Scientist: What is the target, and where is the site?

Colleague: It is a NifU C-terminal domain-containing protein of the NIF iron-sulfur cluster assembly system, from the Terrabacteria group. The site is mostly helical, and the binder is a nanobody. All effects on binding described here, like the structures, are computed predictions rather than laboratory measurements.

Scientist: The target sequence, possibly a single domain, is: MKDKEIEKKINEVLDKIRPYLENDGGSVKFNRYENGVVYVTLVGACAGCPLASSTLEDGIETALVNEIPEVIKVINEN

The starting nanobody, numbered sequentially rather than by an antibody scheme, is: QVQLVESGGGLVQAGGSLRLSCAASGALLLFYDMTWFRQAPGKEREFVAAVNNLGTSTTYLPSVKGRFTISRDNAKNTVYLQMSSLKPEDTAVYYCGGRSLALPSPGGLPHYWGQGTQVTVSS

In silico complex, binder last:
């Protein structure tokens, strides 16, 4: 799959999940895709959570990897 | 419009089992840490179990560890509490709570709560 086709699929997935993040006061912005890595800007964080480390980028990575086999990792540039 | 709806409560004999479910709407639980609490009459609400957004980390109240298992199915947008070897002391209303990873939140408490489901364990 060409990189432009992969970026289109990435944005389709992010568009589906973004309203849920925005409803909670967060956000996700697509920055770029390079060599299996999706770079995003995220707003929102869990502070003082009682559990072991949970991150918003892990959730977004799971959503993208499940839909787009070429994606291997999500990196938050914020 | 985030709603959490618990189900699966009921009356069960001591030593029995129940499975509680918490179904979410208006939110994707993939972006939530999920918690079960319980409250017995005349007592304060008590933490029971928690699971992180990916299902890779869990924490339990010591008195239920080994008897209860929290799990999640993000594809079904649902979290579960499997309860086994139930005791009369487990009698309570059980609440599902969700903590959004997209919100800053000092103190660690859930942002959203369900209505609760009654669990009654008879001797």
């Amino acid at each position: 799959m060409k990189d432009k086709e992969i970026e289109k699929k990435i944005n389709e997935v992010l568009d589906k999940i973004r309203p849920y993040l925005e409803n909670d006061g967060g956000s996700v912005k697509f920055n770029r895709y390079e060599n299996g890595v999706v770079y995003v800007t995220l707003v929102g964080a869990c502070a003082g959570c009682p559990l072991a480390s949970s991150t918003l980028e892990d959730g977004i990575e799971t959503a993208l990897v499940n839909e787009i086999p070429e994606v291997i990792k999500v990196i938050n540039e914020n | 419009q985030v709603q959490l709806v618990e189900s699966g409560g009921g009356l069960v004999q001591a030593g029995g089992s129940l499975r509680l479910s918490c179904a979410a709407s208006g939110a994707l639980l993939l972006f939530y840490d999920m918690t079960w609490f319980r409250q017995a009459p005349g007592k304060e609400r008590e933490f029971v179990a928690a699971v992180n957004n990916l299902g890779t980390s869990t924490t339990y109240l010591p008195s239920v560890k080994g008897r209860f298992t929290i799990s999640r199915d993000n594809a079904k947008n649902t979290v579960y509490l499997q309860m086994s070897s139930l005791k009369p002391e487990d009698t309570a209303v059980y609440y599902c709570g969700g903590r959004s990873l997209a919100l800053p939140s000092p103190g660690g408490l859930p942002h959203y709560w369900g209505q609760g489901t009654q669990v009654t364990v008879s001797s």

How do they meet?

Colleague: In the binder's CDR1 loop, Leu28, Leu30 and Phe31 cover a largely hydrophobic patch. Binder Tyr32, Ser100 and Tyr112 hydrogen-bond to target Asp24, and binder Asp33 to target Ser54. Leu54 in CDR2 and Leu101 and Leu103 in CDR3 add packing.

Scientist: Is a binder with leucine in place of both Phe31 and Ala102 better, worse or the same?

Colleague: About the same, by prediction. Phe31 lies against target Ile17, Leu21, Leu56, Gly59 and Ile60, of which the smaller leucine keeps only Leu21. The pose shifts, with binder Leu102 meeting target Leu21 and Asp24, and binder Asn53 meeting target Thr55. Gains may offset losses. The start remains the working design.

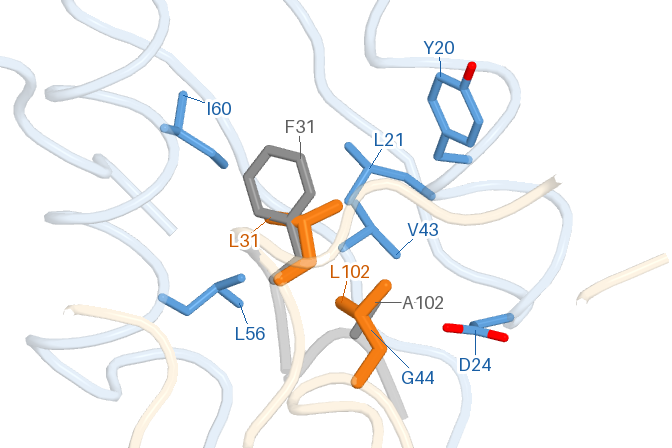
Leucine in place of Phe31 and Ala102 near target Leu21 and Asp24, with old side chains gray, new ones orange and target residues blue. Each close-up shows one of several predicted models, with close polar atoms joined by dashes; the text goes by what most predictions agree on, which may be fewer bonds.

Scientist: With leucine in place of Phe31 and alanine in place of Ser57, would binding suffer?

Colleague: Yes, predicted binding suffers, and no reliable pose emerges. Ser57 in CDR2 has no stable target contact, so the cost may come from losing the Phe31 ring without compensation, though the mutations aren't separated.

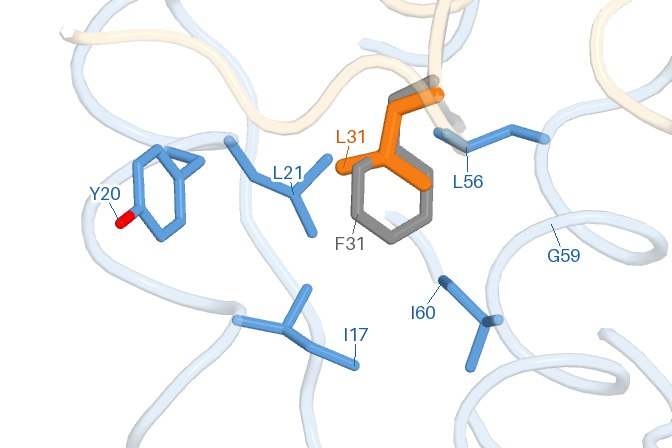
Leucine in place of Phe31, among target Ile17, Leu21 and Leu56.

Scientist: Suppose we put threonine in place of Asn52 and histidine in place of Asn53. Is that an upgrade?

Colleague: No, more of a wash in the model. In CDR2, Thr52 gives up faint contact with target Ser53 and Ser54, while His53 rests against target Thr55 and hydrogen-bonds to its backbone. Binder Leu54 also reaches target Thr62. Neither mutation is kept.

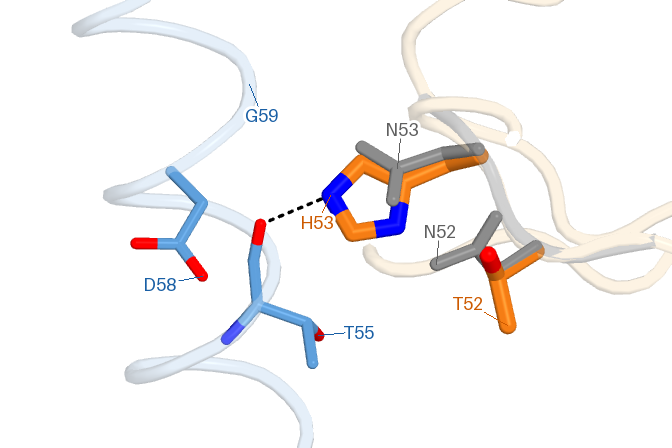
Threonine in place of Asn52 and histidine in place of Asn53 near target Thr55, with the old binder overlaid on the new pose.

Scientist: Would tyrosine in place of Phe31 and serine in place of Pro106 make a stronger or weaker candidate?

Colleague: Weaker, the prediction suggests, with the binder's placement uncertain. Pro106 makes no lasting target contact. Tyrosine may push a hydroxyl into the hydrophobic patch, although losing proline could also loosen CDR3.

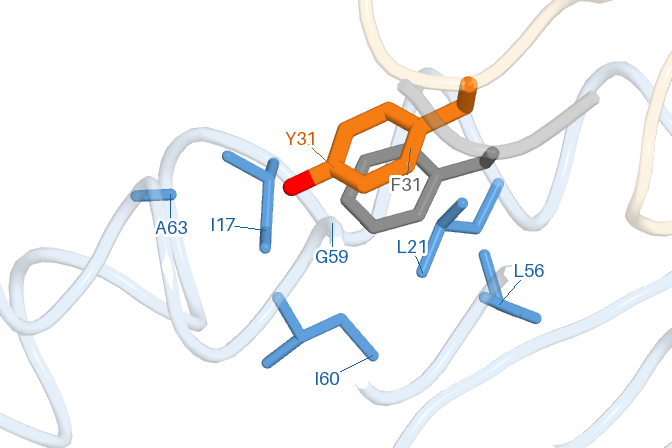
Tyrosine in place of Phe31, near target Ile17, Leu21 and Ile60.

Scientist: How does leucine in place of Asp33, with asparagine in place of Ser100, compare with the working design?

Colleague: Far worse, as computed, and without a dependable pose. The original side chains hydrogen-bond to target Ser54 and Asp24, respectively. Leucine cannot make such a bond, and asparagine may have the wrong reach.

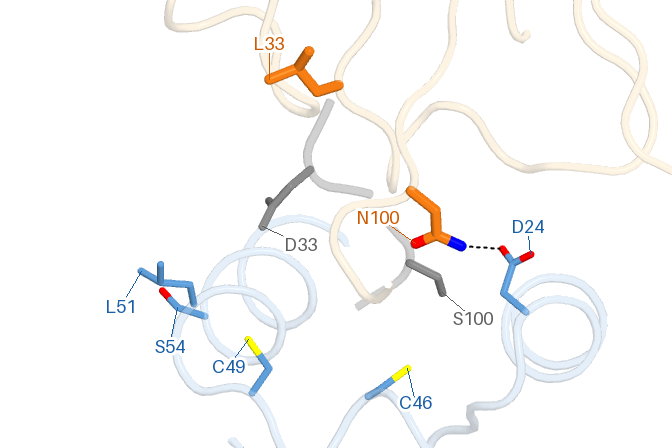
Leucine in place of Asp33 and asparagine in place of Ser100, near target Ser54 and Asp24.

Scientist: Would binding suffer with asparagine in place of both Gly26 and Phe31?

Colleague: Yes, predicted binding suffers badly, and the pose is unresolved. Gly26 only grazes target Tyr20 and Asn23. A polar amide seems a poor substitute for the Phe31 ring among hydrophobic side chains, though glycine's flexibility may matter too.

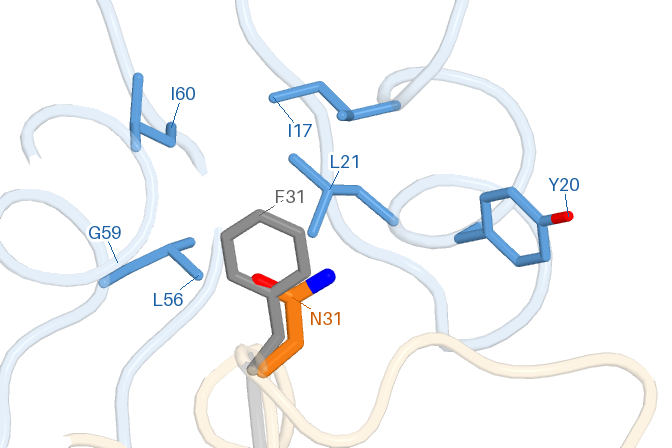
Asparagine in place of Phe31 near target Ile17 and Leu21, overlaid on the earlier design's pose.

Scientist: Take leucine in place of Phe31, isoleucine in place of Leu54 and glutamate in place of Leu109. An upgrade?

Colleague: Yes, a predicted upgrade, and this becomes the working design. Leu31 holds target Leu21 and Leu56, covering less than the ring does. Ile54 keeps target Asp58 and adds target Ser54, while binder position 109 has no steady contact either way. Isoleucine's branching may fit better, but no mutation can take sole credit.

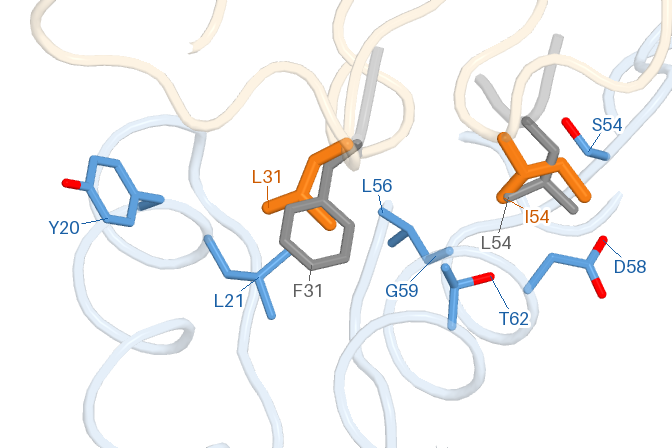
Leucine in place of Phe31 and isoleucine in place of Leu54, near target Leu21, Ser54 and Asp58.

Scientist: Is histidine in place of Asn53, with serine in place of Ala102, stronger or weaker?

Colleague: Much weaker, by prediction, with no trustworthy pose. In the working design, Asn53 hydrogen-bonds to target Ser54 and the Thr55 backbone, and Ala102 brushes target Leu21 and Leu56. Histidine is tolerated in the earlier variant, so either its new context or serine's polarity may be responsible.

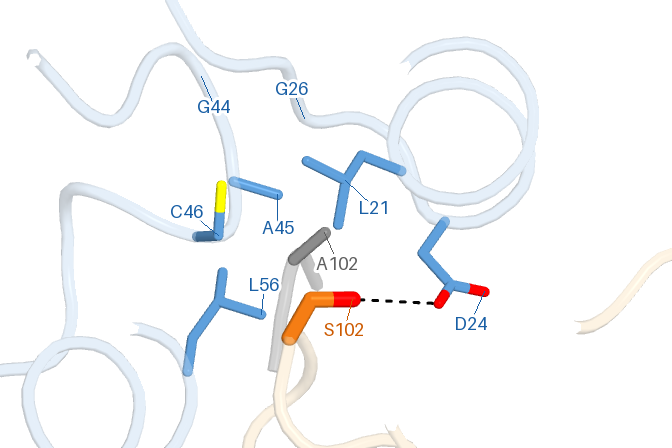
Serine in place of Ala102, near target Leu21, Asp24 and Leu56.

Scientist: Is arginine in place of both Ala27 and Leu28 better, worse or the same?

Colleague: Far worse in the model, which cannot place the binder reliably. Leu28 leans on target Tyr20, which Ala27 just skims. Long, charged side chains probably suit that hydrophobic contact poorly.

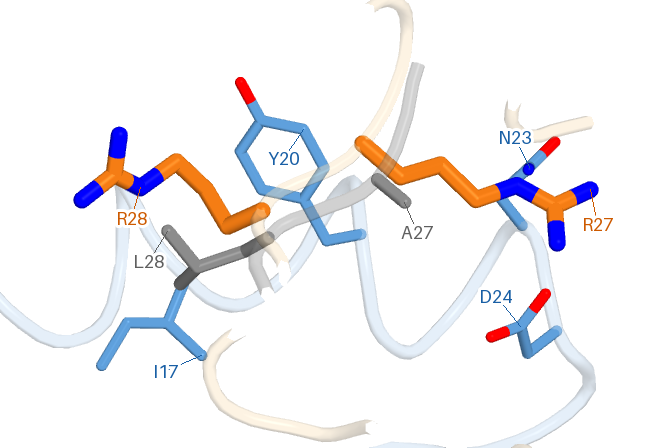
Arginine in place of Ala27 and Leu28 near target Tyr20, overlaid on the earlier design's pose.

Scientist: With threonine in place of Leu31 and aspartate in place of Leu101, would binding suffer?

Colleague: Yes, it is expected to suffer greatly, and no clear pose forms. Both leucines touch target Leu56, with Leu31 also on target Leu21 and Leu101 on target Thr55. Burying polar or charged groups there is probably costly.

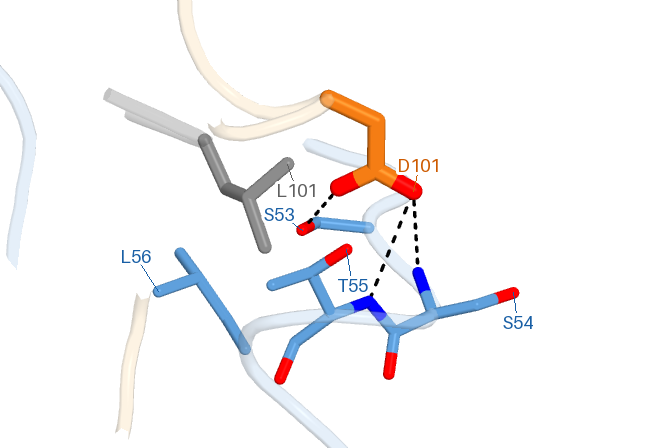
Aspartate in place of Leu101, beside target Thr55 and Leu56.

Scientist: Suppose we use asparagine in place of Ser100 and phenylalanine in place of Leu101. Is that an upgrade?

Colleague: No, a predicted downgrade. Phe101 spreads across target Leu21, Asp24, Cys46, Ala52 and Leu56, but the pose shifts, and target Asp24 loses its hydrogen bond from binder position 100 and its packing with binder Leu103. Broader contact apparently doesn't repay those losses.

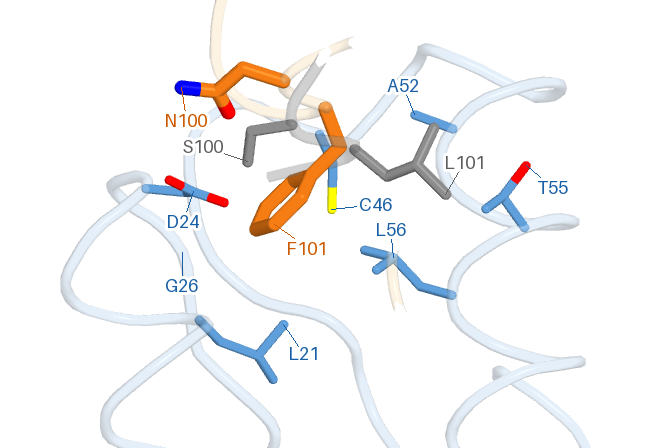
Asparagine in place of Ser100 and phenylalanine in place of Leu101, near target Asp24 and Leu56.

Scientist: Stronger or weaker with serine in place of Ala27, isoleucine in place of Ser100 and phenylalanine in place of Leu103?

Colleague: Much weaker, it seems from the prediction, and the pose is uncertain. Isoleucine cannot replace serine's hydrogen bond to target Asp24. That is a plausible cause, but Leu103 also touches that aspartate, and Ala27 lies near target Tyr20.

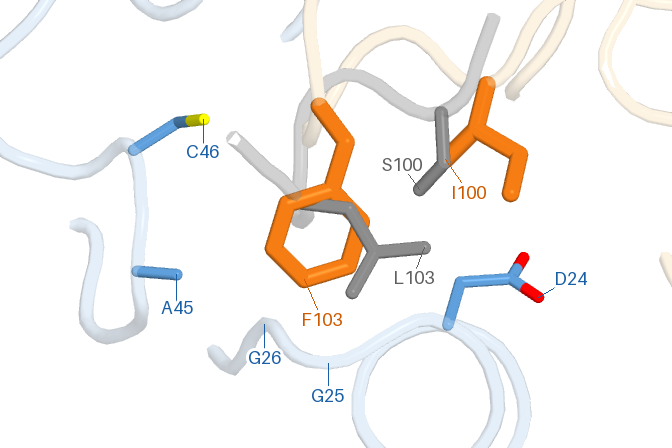
Isoleucine in place of Ser100 and phenylalanine in place of Leu103, around target Asp24.

Scientist: How does glutamate in place of Ser100, with tyrosine in place of Leu103, compare?

Colleague: Far worse, by prediction, with no convincing pose. Glutamate replaces a hydrogen-bond donor with a negative charge that probably repels target Asp24. Tyrosine may also crowd the spot where Leu103 meets that residue.

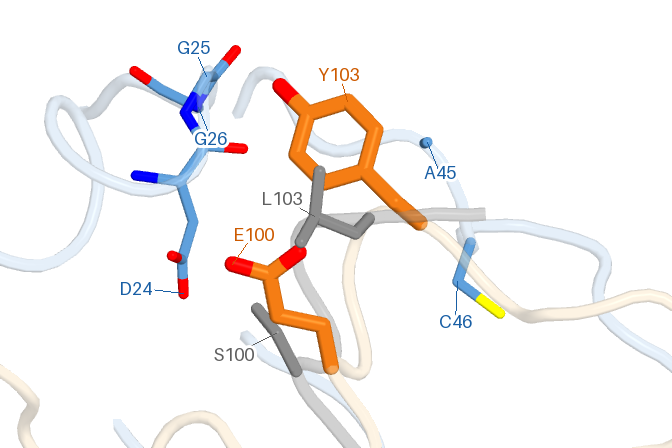
Glutamate in place of Ser100 and tyrosine in place of Leu103 near target Asp24, overlaid on the earlier design's pose.

Scientist: Would tyrosine in place of Asn52 and arginine in place of Ser57 hurt binding?

Colleague: Yes, modelled binding falls sharply, leaving the placement unclear. In the working design, Asn52 hydrogen-bonds to target Ser53 and Ser54, and binder Ser57 sits close by. Bulkier replacements may break those bonds and crowd the target loop.

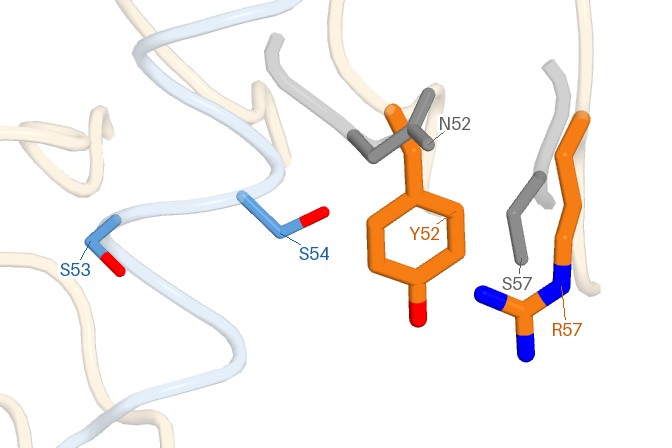
Tyrosine in place of Asn52 and arginine in place of Ser57, near target Ser53 and Ser54.

Scientist: Would phenylalanine in place of Leu28 and alanine in place of Leu101 be an upgrade?

Colleague: Yes, a computed upgrade, and both join the working design. Phe28 keeps target Tyr20 and adds target Ile17 and Ala63, while Ala101 still reaches target Thr55 and Leu56. Binder Leu31 trades target Leu56 for Ile17, and binder Asn53 settles against target Thr55. The ring may fill the patch better while alanine suffices in CDR3, but their effects aren't separated.

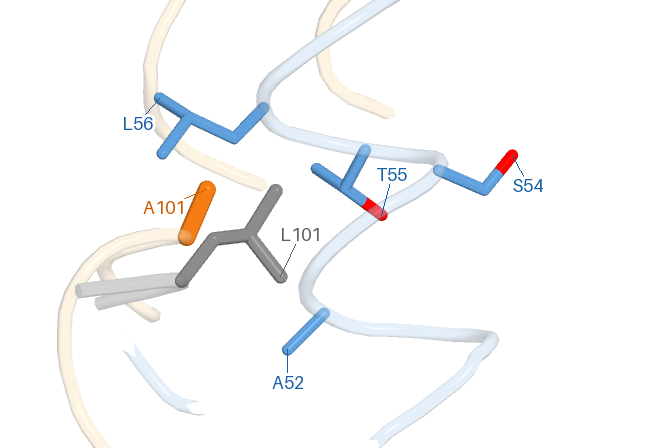
Alanine in place of Leu101, beside target Thr55 and Leu56.

Scientist: Do methionine in place of Ala27 and valine in place of Asn53 make a stronger or weaker candidate?

Colleague: Much weaker, as modelled. Met27, like alanine, only skims target Tyr20. Valine stays against target Thr55 but loses asparagine's hydrogen bond to its backbone, which suggests that packing alone is insufficient there.

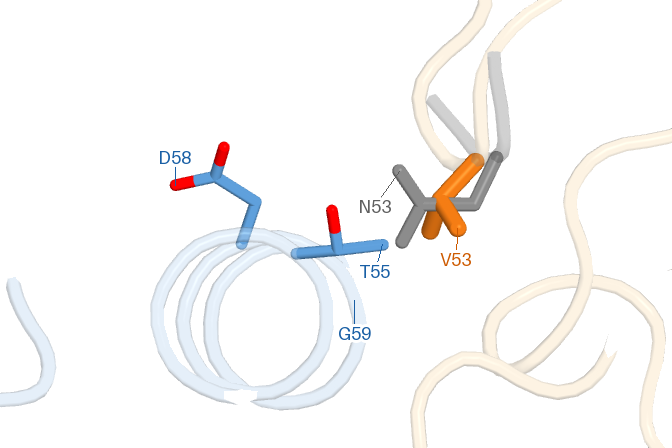
Valine in place of Asn53, near target Thr55 and Asp58.

Scientist: Better, worse or the same with proline in place of both Gly26 and Ala27, and methionine in place of Arg99?

Colleague: Far worse, by prediction. Pro26 gains packing with target Tyr20, Pro27 still grazes it, and Met99 loses a faint contact with target Leu51. These contacts don't explain the drop, though adjacent prolines might strain CDR1.

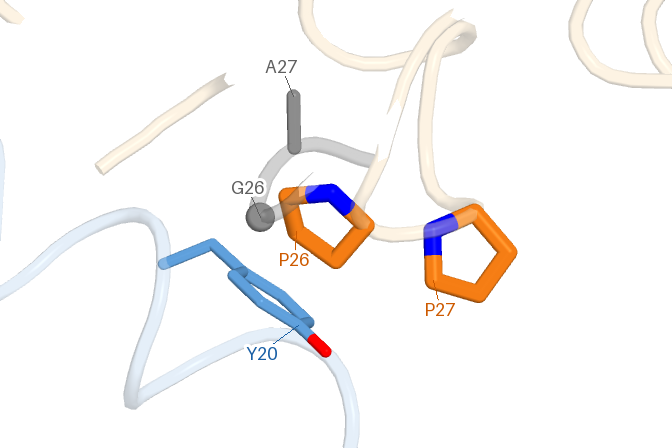
Proline in place of Gly26 and Ala27, beside target Tyr20.

Scientist: With leucine in place of both Ala102 and Glu109, would binding suffer?

Colleague: No, predicted binding actually improves, and both are kept. Where alanine hardly reaches, Leu102 nestles against target Leu21, Asp24, Gly26 and Leu56. Binder Leu31 adds target Tyr20 and Leu56. Binder position 109 returns to its starting residue, still without stable contact, so filling space at 102 is the likelier, though unproven, explanation.

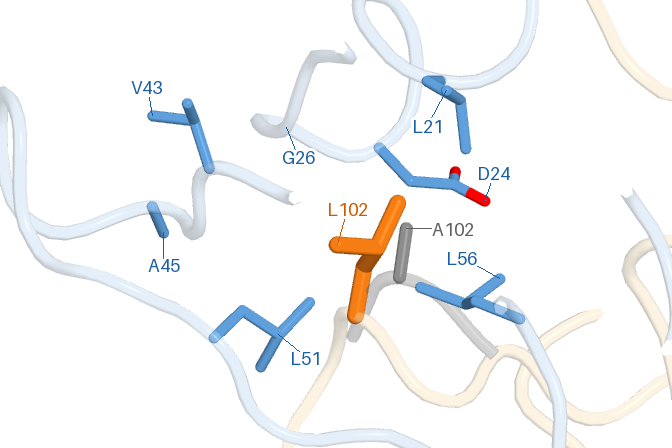
Leucine in place of Ala102, among target Leu21, Asp24, Gly26 and Leu56.

Scientist: Suppose we put isoleucine in place of Leu31 and aspartate in place of Leu103. An upgrade?

Colleague: No, a large predicted downgrade. Ile31 keeps target Leu21 and Leu56 but loses Ile17 and Tyr20, perhaps because it branches nearer the backbone. Binder Asp103 loses leucine's contact with target Asp24, plausibly through charge repulsion.

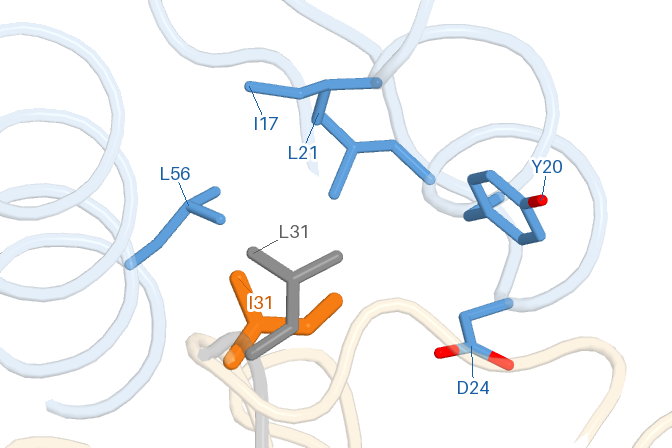
Isoleucine in place of Leu31, near target Ile17, Tyr20, Leu21 and Leu56.

Scientist: Which design is best overall?

Colleague: The one with phenylalanine in place of Leu28, leucine in place of Phe31, isoleucine in place of Leu54, alanine in place of Leu101 and leucine in place of Ala102. It is predicted to be far better than the start, with moderate confidence in its interface.

Its sequence is: QVQLVESGGGLVQAGGSLRLSCAASGAFLLLYDMTWFRQAPGKEREFVAAVNNIGTSTTYLPSVKGRFTISRDNAKNTVYLQMSSLKPEDTAVYYCGGRSALLPSPGGLPHYWGQGTQVTVSS

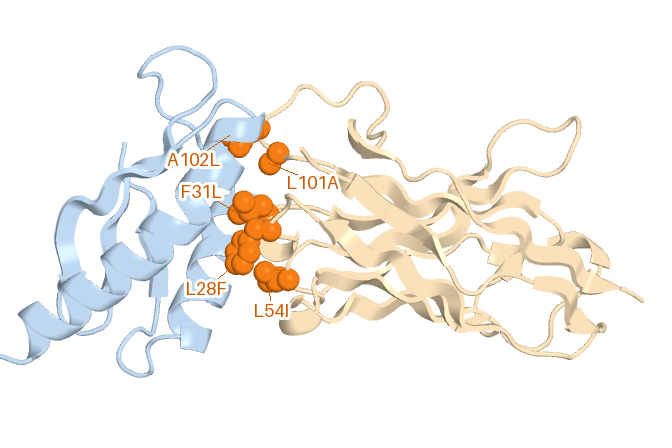
The final complex, with the target pale blue, the binder pale orange and side chains that differ from the start as orange spheres.

Scientist: What does this target want from a binder?

Colleague: The predictions favor hydrophobic cover over its helices. Binder Phe28, Leu30 and Leu31 span target Ile17, Tyr20, Leu21 and Ala63, and binder Ile54 rests on target Asp58. Around target Leu56, they favor a small Ala101 beside a larger Leu102 in CDR3.

They also favor specific hydrogen-bond donors: the hydroxyls of binder Tyr32, Ser100 and Tyr112 for target Asp24, with binder Leu103 alongside, and binder Asn53 for the backbone of target Thr55.

Because the mutations come in groups, individual warnings are inferences. In the binder, the predictions argue against replacing Ser100, polar residues at 31, acids at 100, 101 or 103, valine at 53, bulk at 52 and 57, and paired arginines or prolines early in CDR1.